The target was an acetyltransferase from Bacillales.

Target sequence: MRIHSNILSLRKTEEKDLEFVLAAERSEDNRPFIGQWTAEQHRAALHDAGMLHLVIETDMGEPAGYVIVTGLQNANLSVCIQRIVIERKGRGYGKEMLPLLIRWLFRSTPVHRLWLDVREHNVRARHLYETVGFVYEGTLRDCVMTENGFESEHILSILRPEYEAGR

Starting binder: NDNFTPDELEFFDVVPIFFLAYFKSKGADPATFRSEKHDGKLFLYNDDYLLAIDVEGEWEVERR

The two are predicted to dock like this:
Amino acid sequence: MRIHSNILSLRKTEEKDLEFVLAAERSEDNRPFIGQWTAEQHRAALHDAGMLHLVIETDMGEPAGYVIVTGLQNANLSVCIQRIVIERKGRGYGKEMLPLLIRWLFRSTPVHRLWLDVREHNVRARHLYETVGFVYEGTLRDCVMTENGFESEHILSILRPEYEAGR
Amino acid sequence: NDNFTPDELEFFDVVPIFFLAYFKSKGADPATFRSEKHDGKLFLYNDDYLLAIDVEGEWEVERR
Repeated sequence: MRIHSNILSLRKTEEKDLEFVLAAERSEDNRPFIGQWTAEQHRAALHDAGMLHLVIETDMGEPAGYVIVTGLQNANLSVCIQRIVIERKGRGYGKEMLPLLIRWLFRSTPVHRLWLDVREHNVRARHLYETVGFVYEGTLRDCVMTENGFESEHILSILRPEYEAGR
Repeated sequence: NDNFTPDELEFFDVVPIFFLAYFKSKGADPATFRSEKHDGKLFLYNDDYLLAIDVEGEWEVERR
């Protein structure tokens, strides 16, 4: 299964990709902004029917990042983009990937509410999410304990009527 | 299977699972659904509902 544009594709993550996935999420550019999973947690997600674990590939077939989608069996039709990791930042891969994934989820699934969270201090990611159509809906106060203390997360979402209106 | 690629077959193995949750939200029993692949599409159906979805992800639900 592949989700294509002229520039990027998303494909299902395979066992052979897990070394790249772990290295990407542990990098200094990503670690402060995202959760960390063990290899076993990532491997379990590859086989979970309610999840999609996808590698972001360039048009040259190079891995550029990964994404985890959860809640695909949620009876309230509420789907979460749980993690987005870009290996090489500043190249526009997030800006190219996100519209592609959003379109695929609304076109290929019955999703009503597509949502994500973002660390309060991750202003760049929040700006990107708002640019591609996510709407701020609230802040979860001190919901994450990190090695540097407690952090809050913003919740943003797109509803199907909003997606359809901007289509 | 009407000469679907491996990627298209994987799509048809994954995506119907998401639509079973949708039908459950409408009060349908997921266990009553059957599926068939023909004419470039997956058909997921029971006595009350028919989903048709193509390899591009275009889908339509009909109440029967």

All structures and binding outcomes here were computed, and none were measured.

The first mutant carried E58R, in the binder's fourth strand, where the glutamate had formed a salt bridge with target R107. E58R probably improved binding, by a large margin. The arginine found no lasting partner, so its own contacts did not explain the gain. Elsewhere, binder D7 gained a hydrogen bond between its backbone and that of target M1, and binder V14 and I17 reached target L52 and L72, while binder F18 and F19 let go of target L52 and S108. The binder's helix may simply have settled better. This mutant became the baseline.

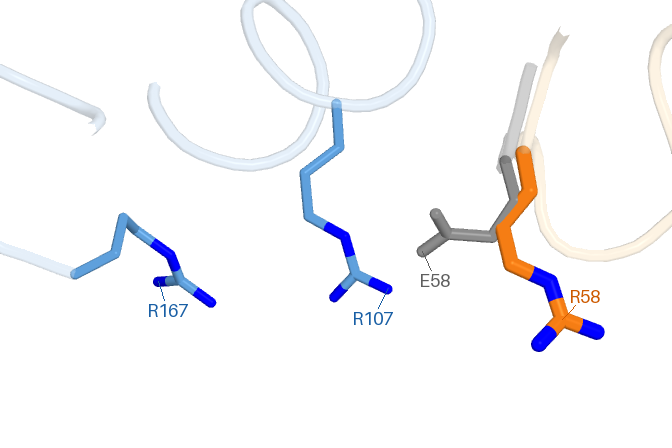
E58R near target R107 and R167, with the old side chain gray, the new one orange and target residues blue. Dashes in these pictures mark polar contacts in a single prediction; the discussion ignores those that don't recur across predictions.

Next came E8R, E10V and F12R in the helix. E8 had shared a backbone hydrogen bond with target M1, F12 had leaned on that methionine, and E10 had grazed target M1, R11 and K12. This mutant showed a large loss in predicted affinity. It could not be placed reliably, perhaps because the more positive helix suited the target's basic R11 and K12 poorly.

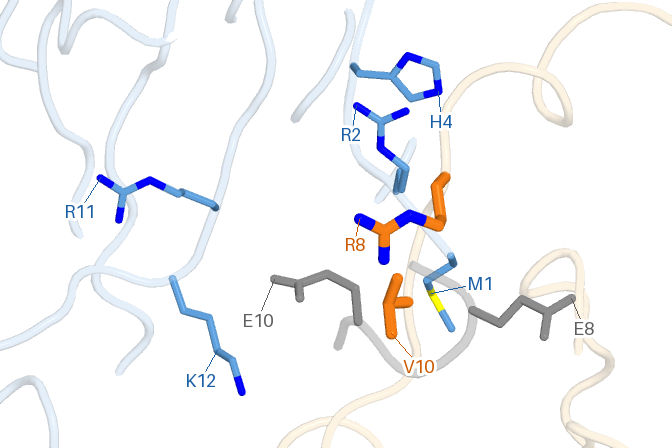
E8R and E10V, laid onto the baseline pose beside target M1, R11 and K12.

D7E and E8N changed two helix residues whose backbones had bonded to target M1, and G57A changed a fourth-strand glycine whose backbone had bonded to target S108. Together they weakened modelled binding severely. No dependable arrangement emerged. A methyl group may have crowded position 57, but the helix changes could equally have been responsible.

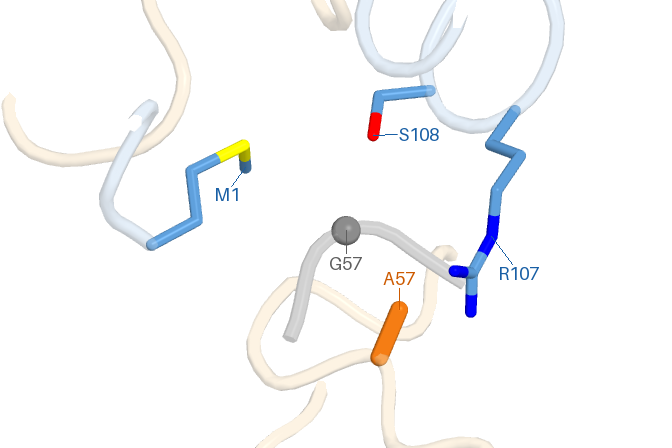
G57A, superimposed on the baseline pose with target M1, R107 and S108.

N3D, at a loop position with no regular partner, came with E10D and V15I in the helix. E10 had brushed target M1, R11 and K12, and V15 had rested on target M1. In short, binding was likely worse. D3 stayed free, D10 skimmed target M1 and K12, and I15 touched target M1, W104 and S108, but binder D7 lost its backbone bond to target M1. The bulkier isoleucine may have nudged the helix.

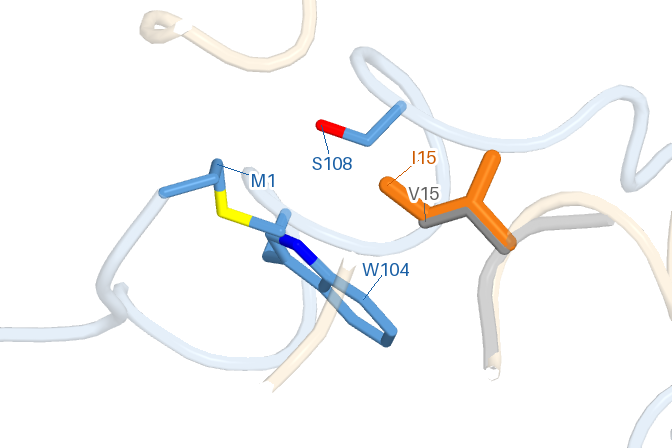
V15I with target M1, W104 and S108.

Another mutant combined D13E and F19W in the helix with H38R in the first strand. D13 had formed a salt bridge with target K12, F19 had lain against target T109 and P110, and H38 had made no consistent contact. The resulting interface was predicted to bind better. E13 kept the salt bridge and R38 stayed free, while W19 retained both neighbours and added a hydrogen bond to the backbone of target S108. Binder F18 and W59 lost contact with target P110 and S108, respectively. The indole NH, a donor that phenylalanine lacks, offered a plausible explanation, though F19W was not tested alone. All three changes entered the baseline.

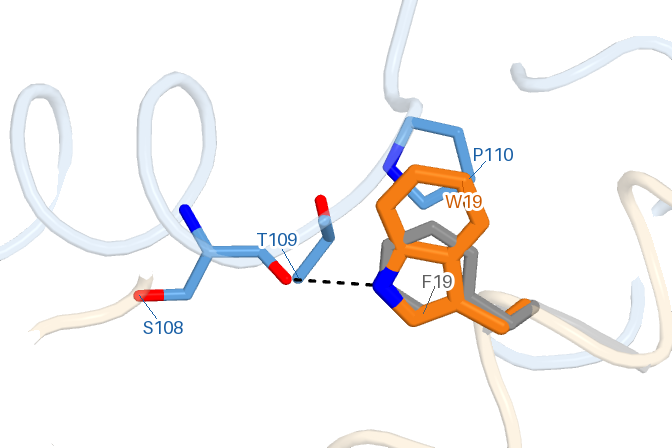
F19W with target S108, T109 and P110.

E8M replaced a helix glutamate that had no stable target contact in this baseline. With E8M, computed affinity fell sharply. The methionine found no partner either, but the binder shifted. Its F12 moved onto target M1, I3 and K12, its D7 and F11 lost their backbone bond and packing with target M1, and its E10 left target K12. Extra hydrophobic surface may have favoured a different seating of the helix.

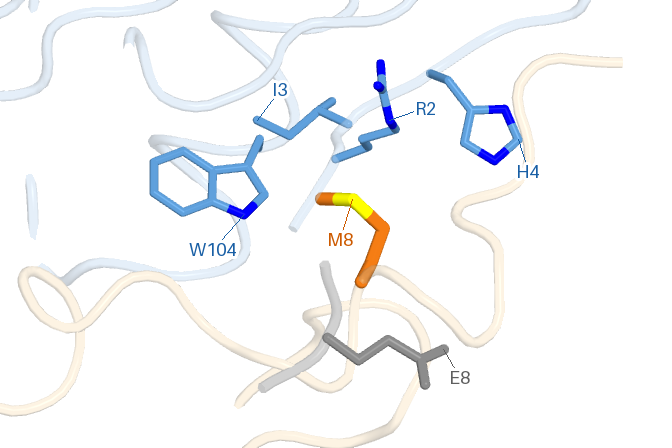
E8M near target R2, I3, H4 and W104, with the old binder laid onto the new pose.

D7Y, F11P and E13K all lay in the helix. D7 had bonded to the backbone of target M1, F11 had nestled among target M1, W104 and S108, and E13 had paired with target K12. The combination probably impaired binding badly. No convincing complex was predicted. Proline could have distorted the helix while removing an aromatic contact, and lysine could have repelled target K12.

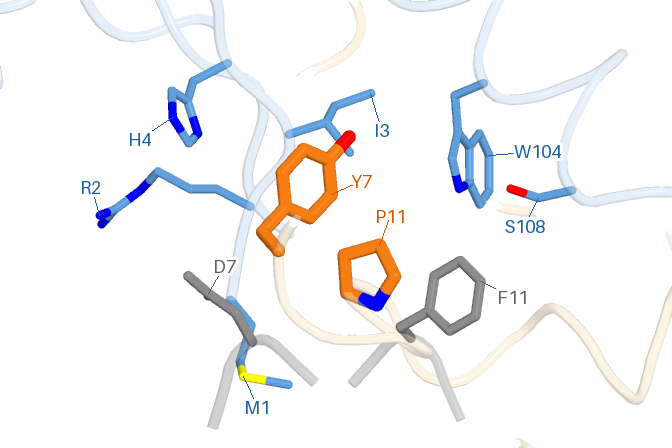
F11P and D7Y with target M1 through H4, W104 and S108.

Further along the helix came V15M, F18W and K24Y. V15 had touched target W104, F18 had sat among target L72, V79, W104, L105 and T109, and K24 had just reached target A75. The calculation gave a large loss in affinity. The binder's position became uncertain, possibly because tryptophan and methionine overfilled a hydrophobic site already suited to smaller residues.

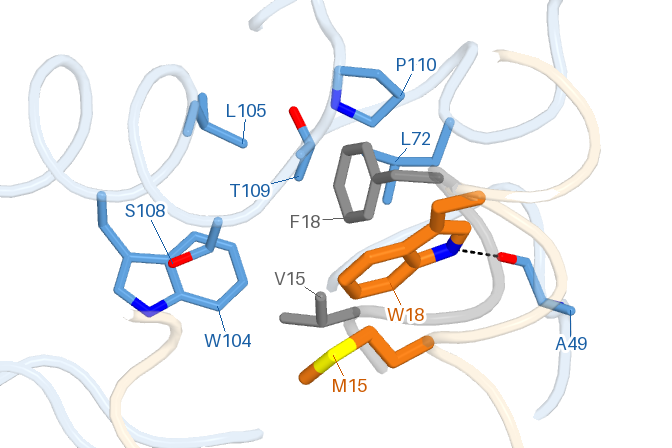
F18W and V15M with target residues including L72, W104, L105 and T109.

V15T alone changed the helix valine lying against target W104. It greatly weakened predicted binding. The model offered no trustworthy placement. Threonine is nearly the shape of valine, so the likely cost was burying a hydroxyl where a methyl had been, perhaps along with some loss of helix stability.

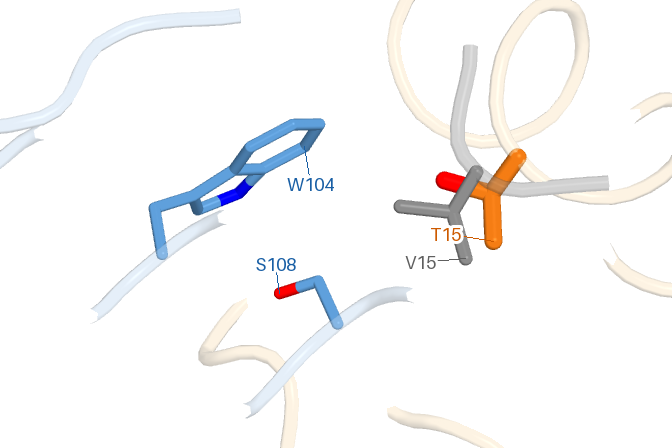
V15T beside target W104 and S108.

E10D and F11E in the helix were joined by L50E, at a third-strand position without a steady partner. E10 had hydrogen-bonded to the backbone of target M1 and touched target K12, while F11 had contacted target M1, W104 and S108. The upshot was likely much worse binding. The binder moved, leaving D10 grazing target M1 and E11 touching only that residue. Binder E8 bonded to target H4, and binder D7 lost its backbone bond. A carboxylate was presumably a poor substitute for the ring beside target W104, although the changes were not separated.

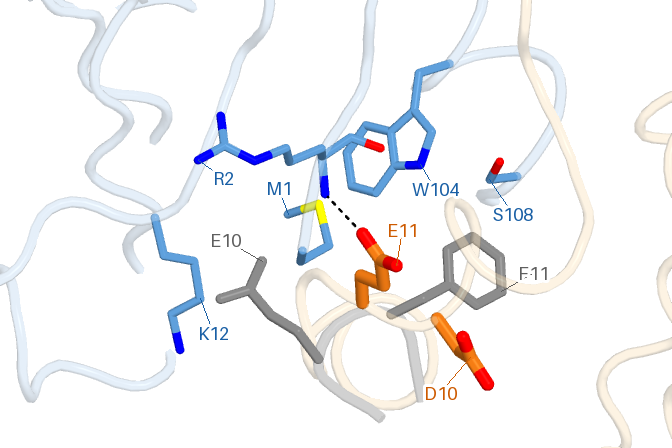
F11E and E10D with target M1, K12, W104 and S108.

I17R, W19F and K24A followed, all in the helix. I17 had fitted against target A49, L72 and Q73, W19 had bonded to target S108 beside T109 and P110, and K24 had brushed target A75. This interface was expected to bind far worse. R17 kept only target A49, and A24 had no regular contact. F19 touched target S108, T109 and P110 without the hydrogen bond, and binder W59 regained target S108. The lost hydrophobic packing and hydrogen bond may both have mattered.

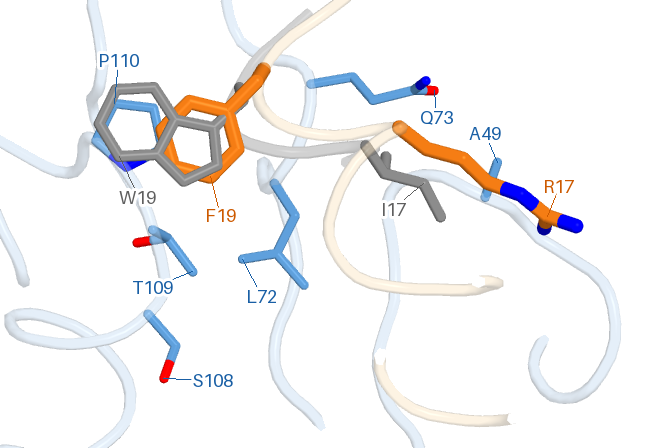
W19F and I17R with target A49, L72, Q73 and S108 through P110.

F11M, I17V and F18D changed the helix's hydrophobic face. F11 had met target M1, W104 and S108, I17 had met target A49, L72 and Q73, and F18 had occupied the site around target V79 and L105. With these changes, predicted affinity fell steeply. No reliable docking remained. Burying an aspartate among hydrophobic residues seemed the likeliest problem, though the other changes could also have cost packing.

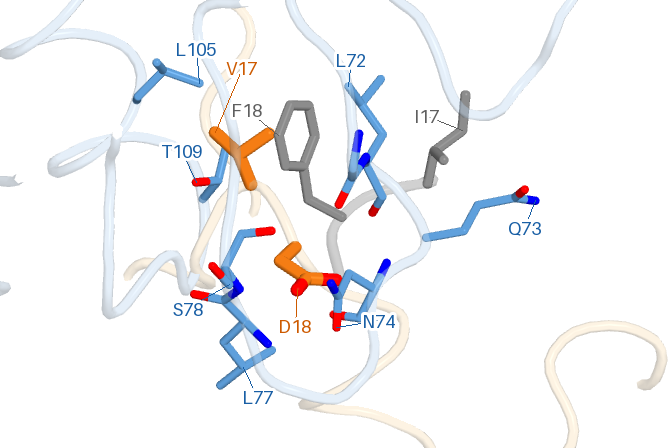
F18D and I17V, overlaid on the baseline pose near target L72, Q73, L105 and T109.

F11L and I17Y altered two of the same helix positions, beside target W104 and L72 respectively, and A21L replaced an alanine resting on target Q73. The set probably impaired binding severely. The predicted placement was too uncertain to read. Larger residues at 17 and 21 may have crowded the target loop, while leucine may have covered less surface than F11.

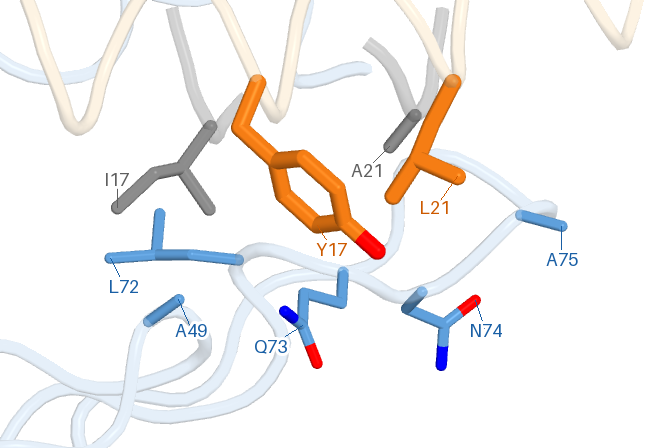
A21L and I17Y with target A49 and L72 through A75.

S25W in the helix came with V55W and E56W in a binder loop. S25 had touched target A75, V55 had leaned on target R2, and E56 had formed a salt bridge with that arginine. This mutant showed a loss in computed affinity. W25 and W55 only skimmed the old partners, and W56 held none. The large rings apparently offered little to replace the salt bridge and close packing.

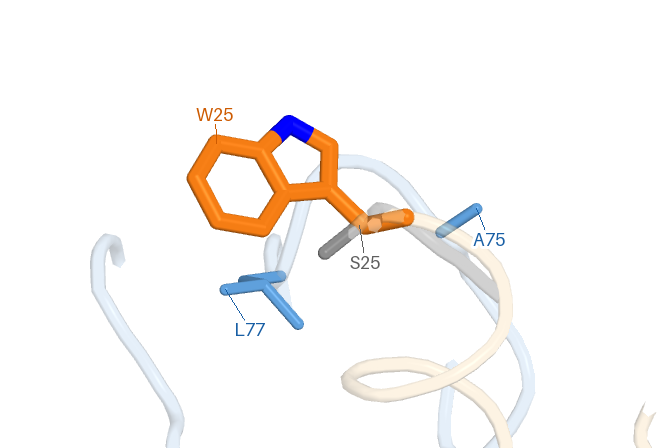
S25W beside target A75 and L77.

E8I and K24R in the helix were combined with V55L in the loop. E8 had lacked a stable partner, K24 had grazed target A75, and V55 had contacted target R2. The changes weakened modelled binding greatly. I8 and L55 made no lasting contact, and R24 only brushed target Q73. Binder F4 reached target W104, while binder D7 lost its backbone bond. The resemblance to E8M suggested that a hydrophobic residue at position 8 was again unfavourable.

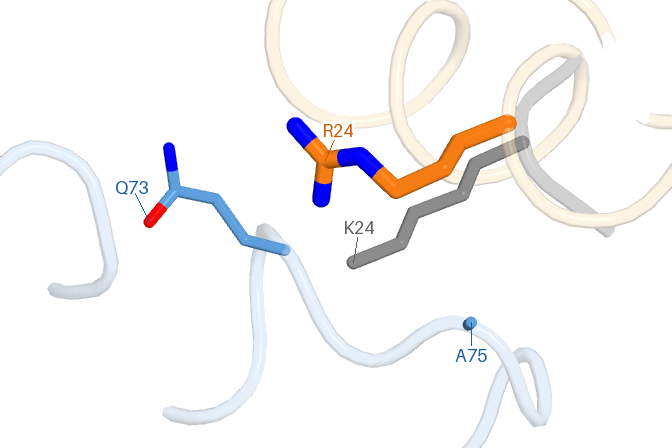
K24R with target Q73 and A75.

K24R was also tried with P16A in the helix and E60T in the fourth strand. Neither P16 nor E60 had engaged the target consistently, and K24 had lightly touched target A75. Here binding was likely better. R24 now hydrogen-bonded to the backbone of target Q73, while A16 and T60 stayed free. Removing a mid-helix proline may have steadied the helix and helped position the arginine, but no change was isolated. All three joined the baseline.

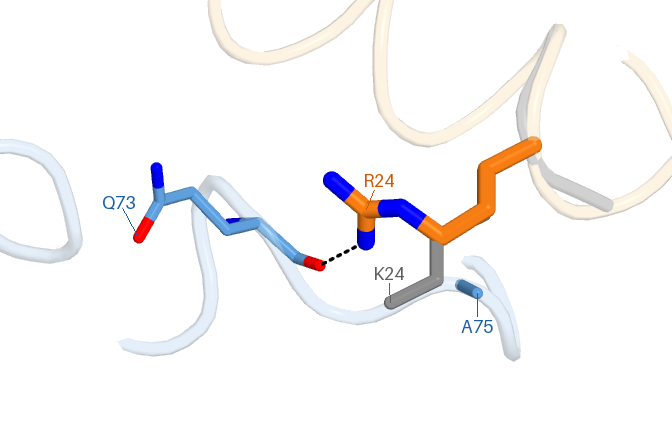
K24R, in the mutant also carrying P16A and E60T, with target Q73 and A75.

V15L enlarged the helix residue resting on target W104. The interface was predicted to bind worse. Leucine touched target W104 and S108, and binder G57 and W59 also picked up that serine. However, binder D7 lost its backbone bond to target M1, and binder F11 and S25 left target S108 and A75. The extra carbon seemed to buy local contact at the expense of fit along the helix.

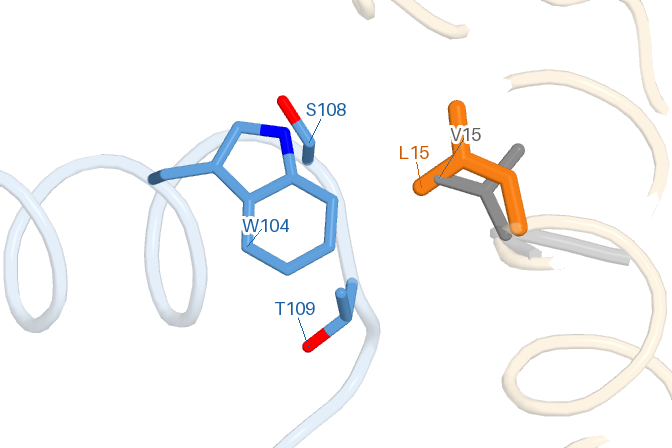
V15L with target W104, S108 and T109.

Y22V and S25E in the helix came with E56K in the loop. Y22 had lain against target L77 and P110, S25 had touched target A75, and E56 had just reached target R107. With these changes, expected affinity fell a long way. The binder had no well-defined position. Valine probably could not span the surface that tyrosine had covered, and the altered charges may have added to the cost.

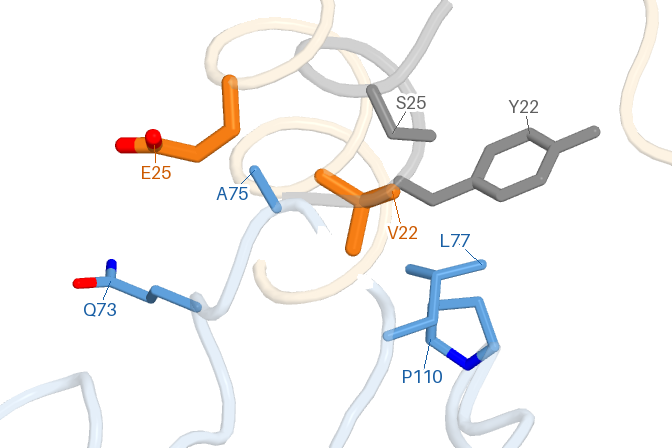
Y22V and S25E with target Q73, A75, L77 and P110.

The best design overall carried D13E, P16A, F19W, K24R, H38R, E58R and E60T. It was predicted to bind far better than the starting binder, through a confidently modelled interface.

Final binder: NDNFTPDELEFFEVVAIFWLAYFRSKGADPATFRSEKRDGKLFLYNDDYLLAIDVEGRWTVERR

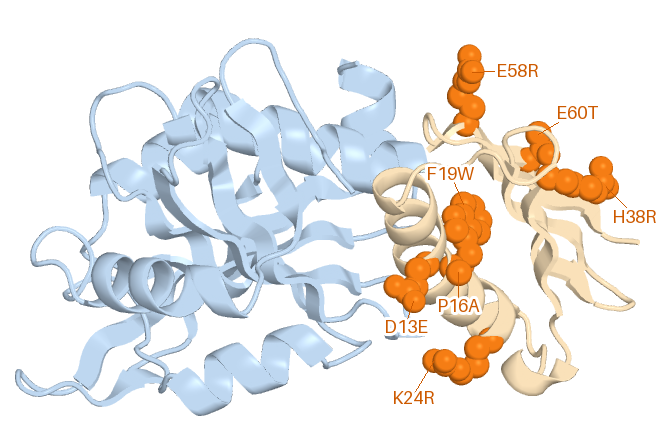
The final complex, with the target pale blue, the binder pale orange and side chains that differ from the start as orange spheres.

The predictions favoured a binder helix with a closely fitted hydrophobic face. Aromatic residues carried it: F11 against target M1 and W104, F18 among target L72, V79, W104, L105 and T109, W19 on target T109 and P110, and Y22 on target L77 and P110. Between them sat smaller nonpolar residues, V14, V15, I17 and A21. The evidence was clearest at position 15, where both a polar and a larger replacement lowered predicted affinity on their own.

Around this core, the favoured design hydrogen-bonded to the target's backbone, with binder D7 and E10 reaching target M1, W19 reaching target S108, R24 reaching target Q73, and W59 reaching target R107. The predictions also preferred arginine to glutamate at binder position 58, and glutamate to methionine at 8, although neither preferred residue held a steady contact in the final design. They disfavoured mutants that put charge or proline into the hydrophobic face, enlarged its snug residues, trimmed its aromatic rings or lost the backbone bond between binder D7 and target M1, though most of those lessons came from changes made in combination.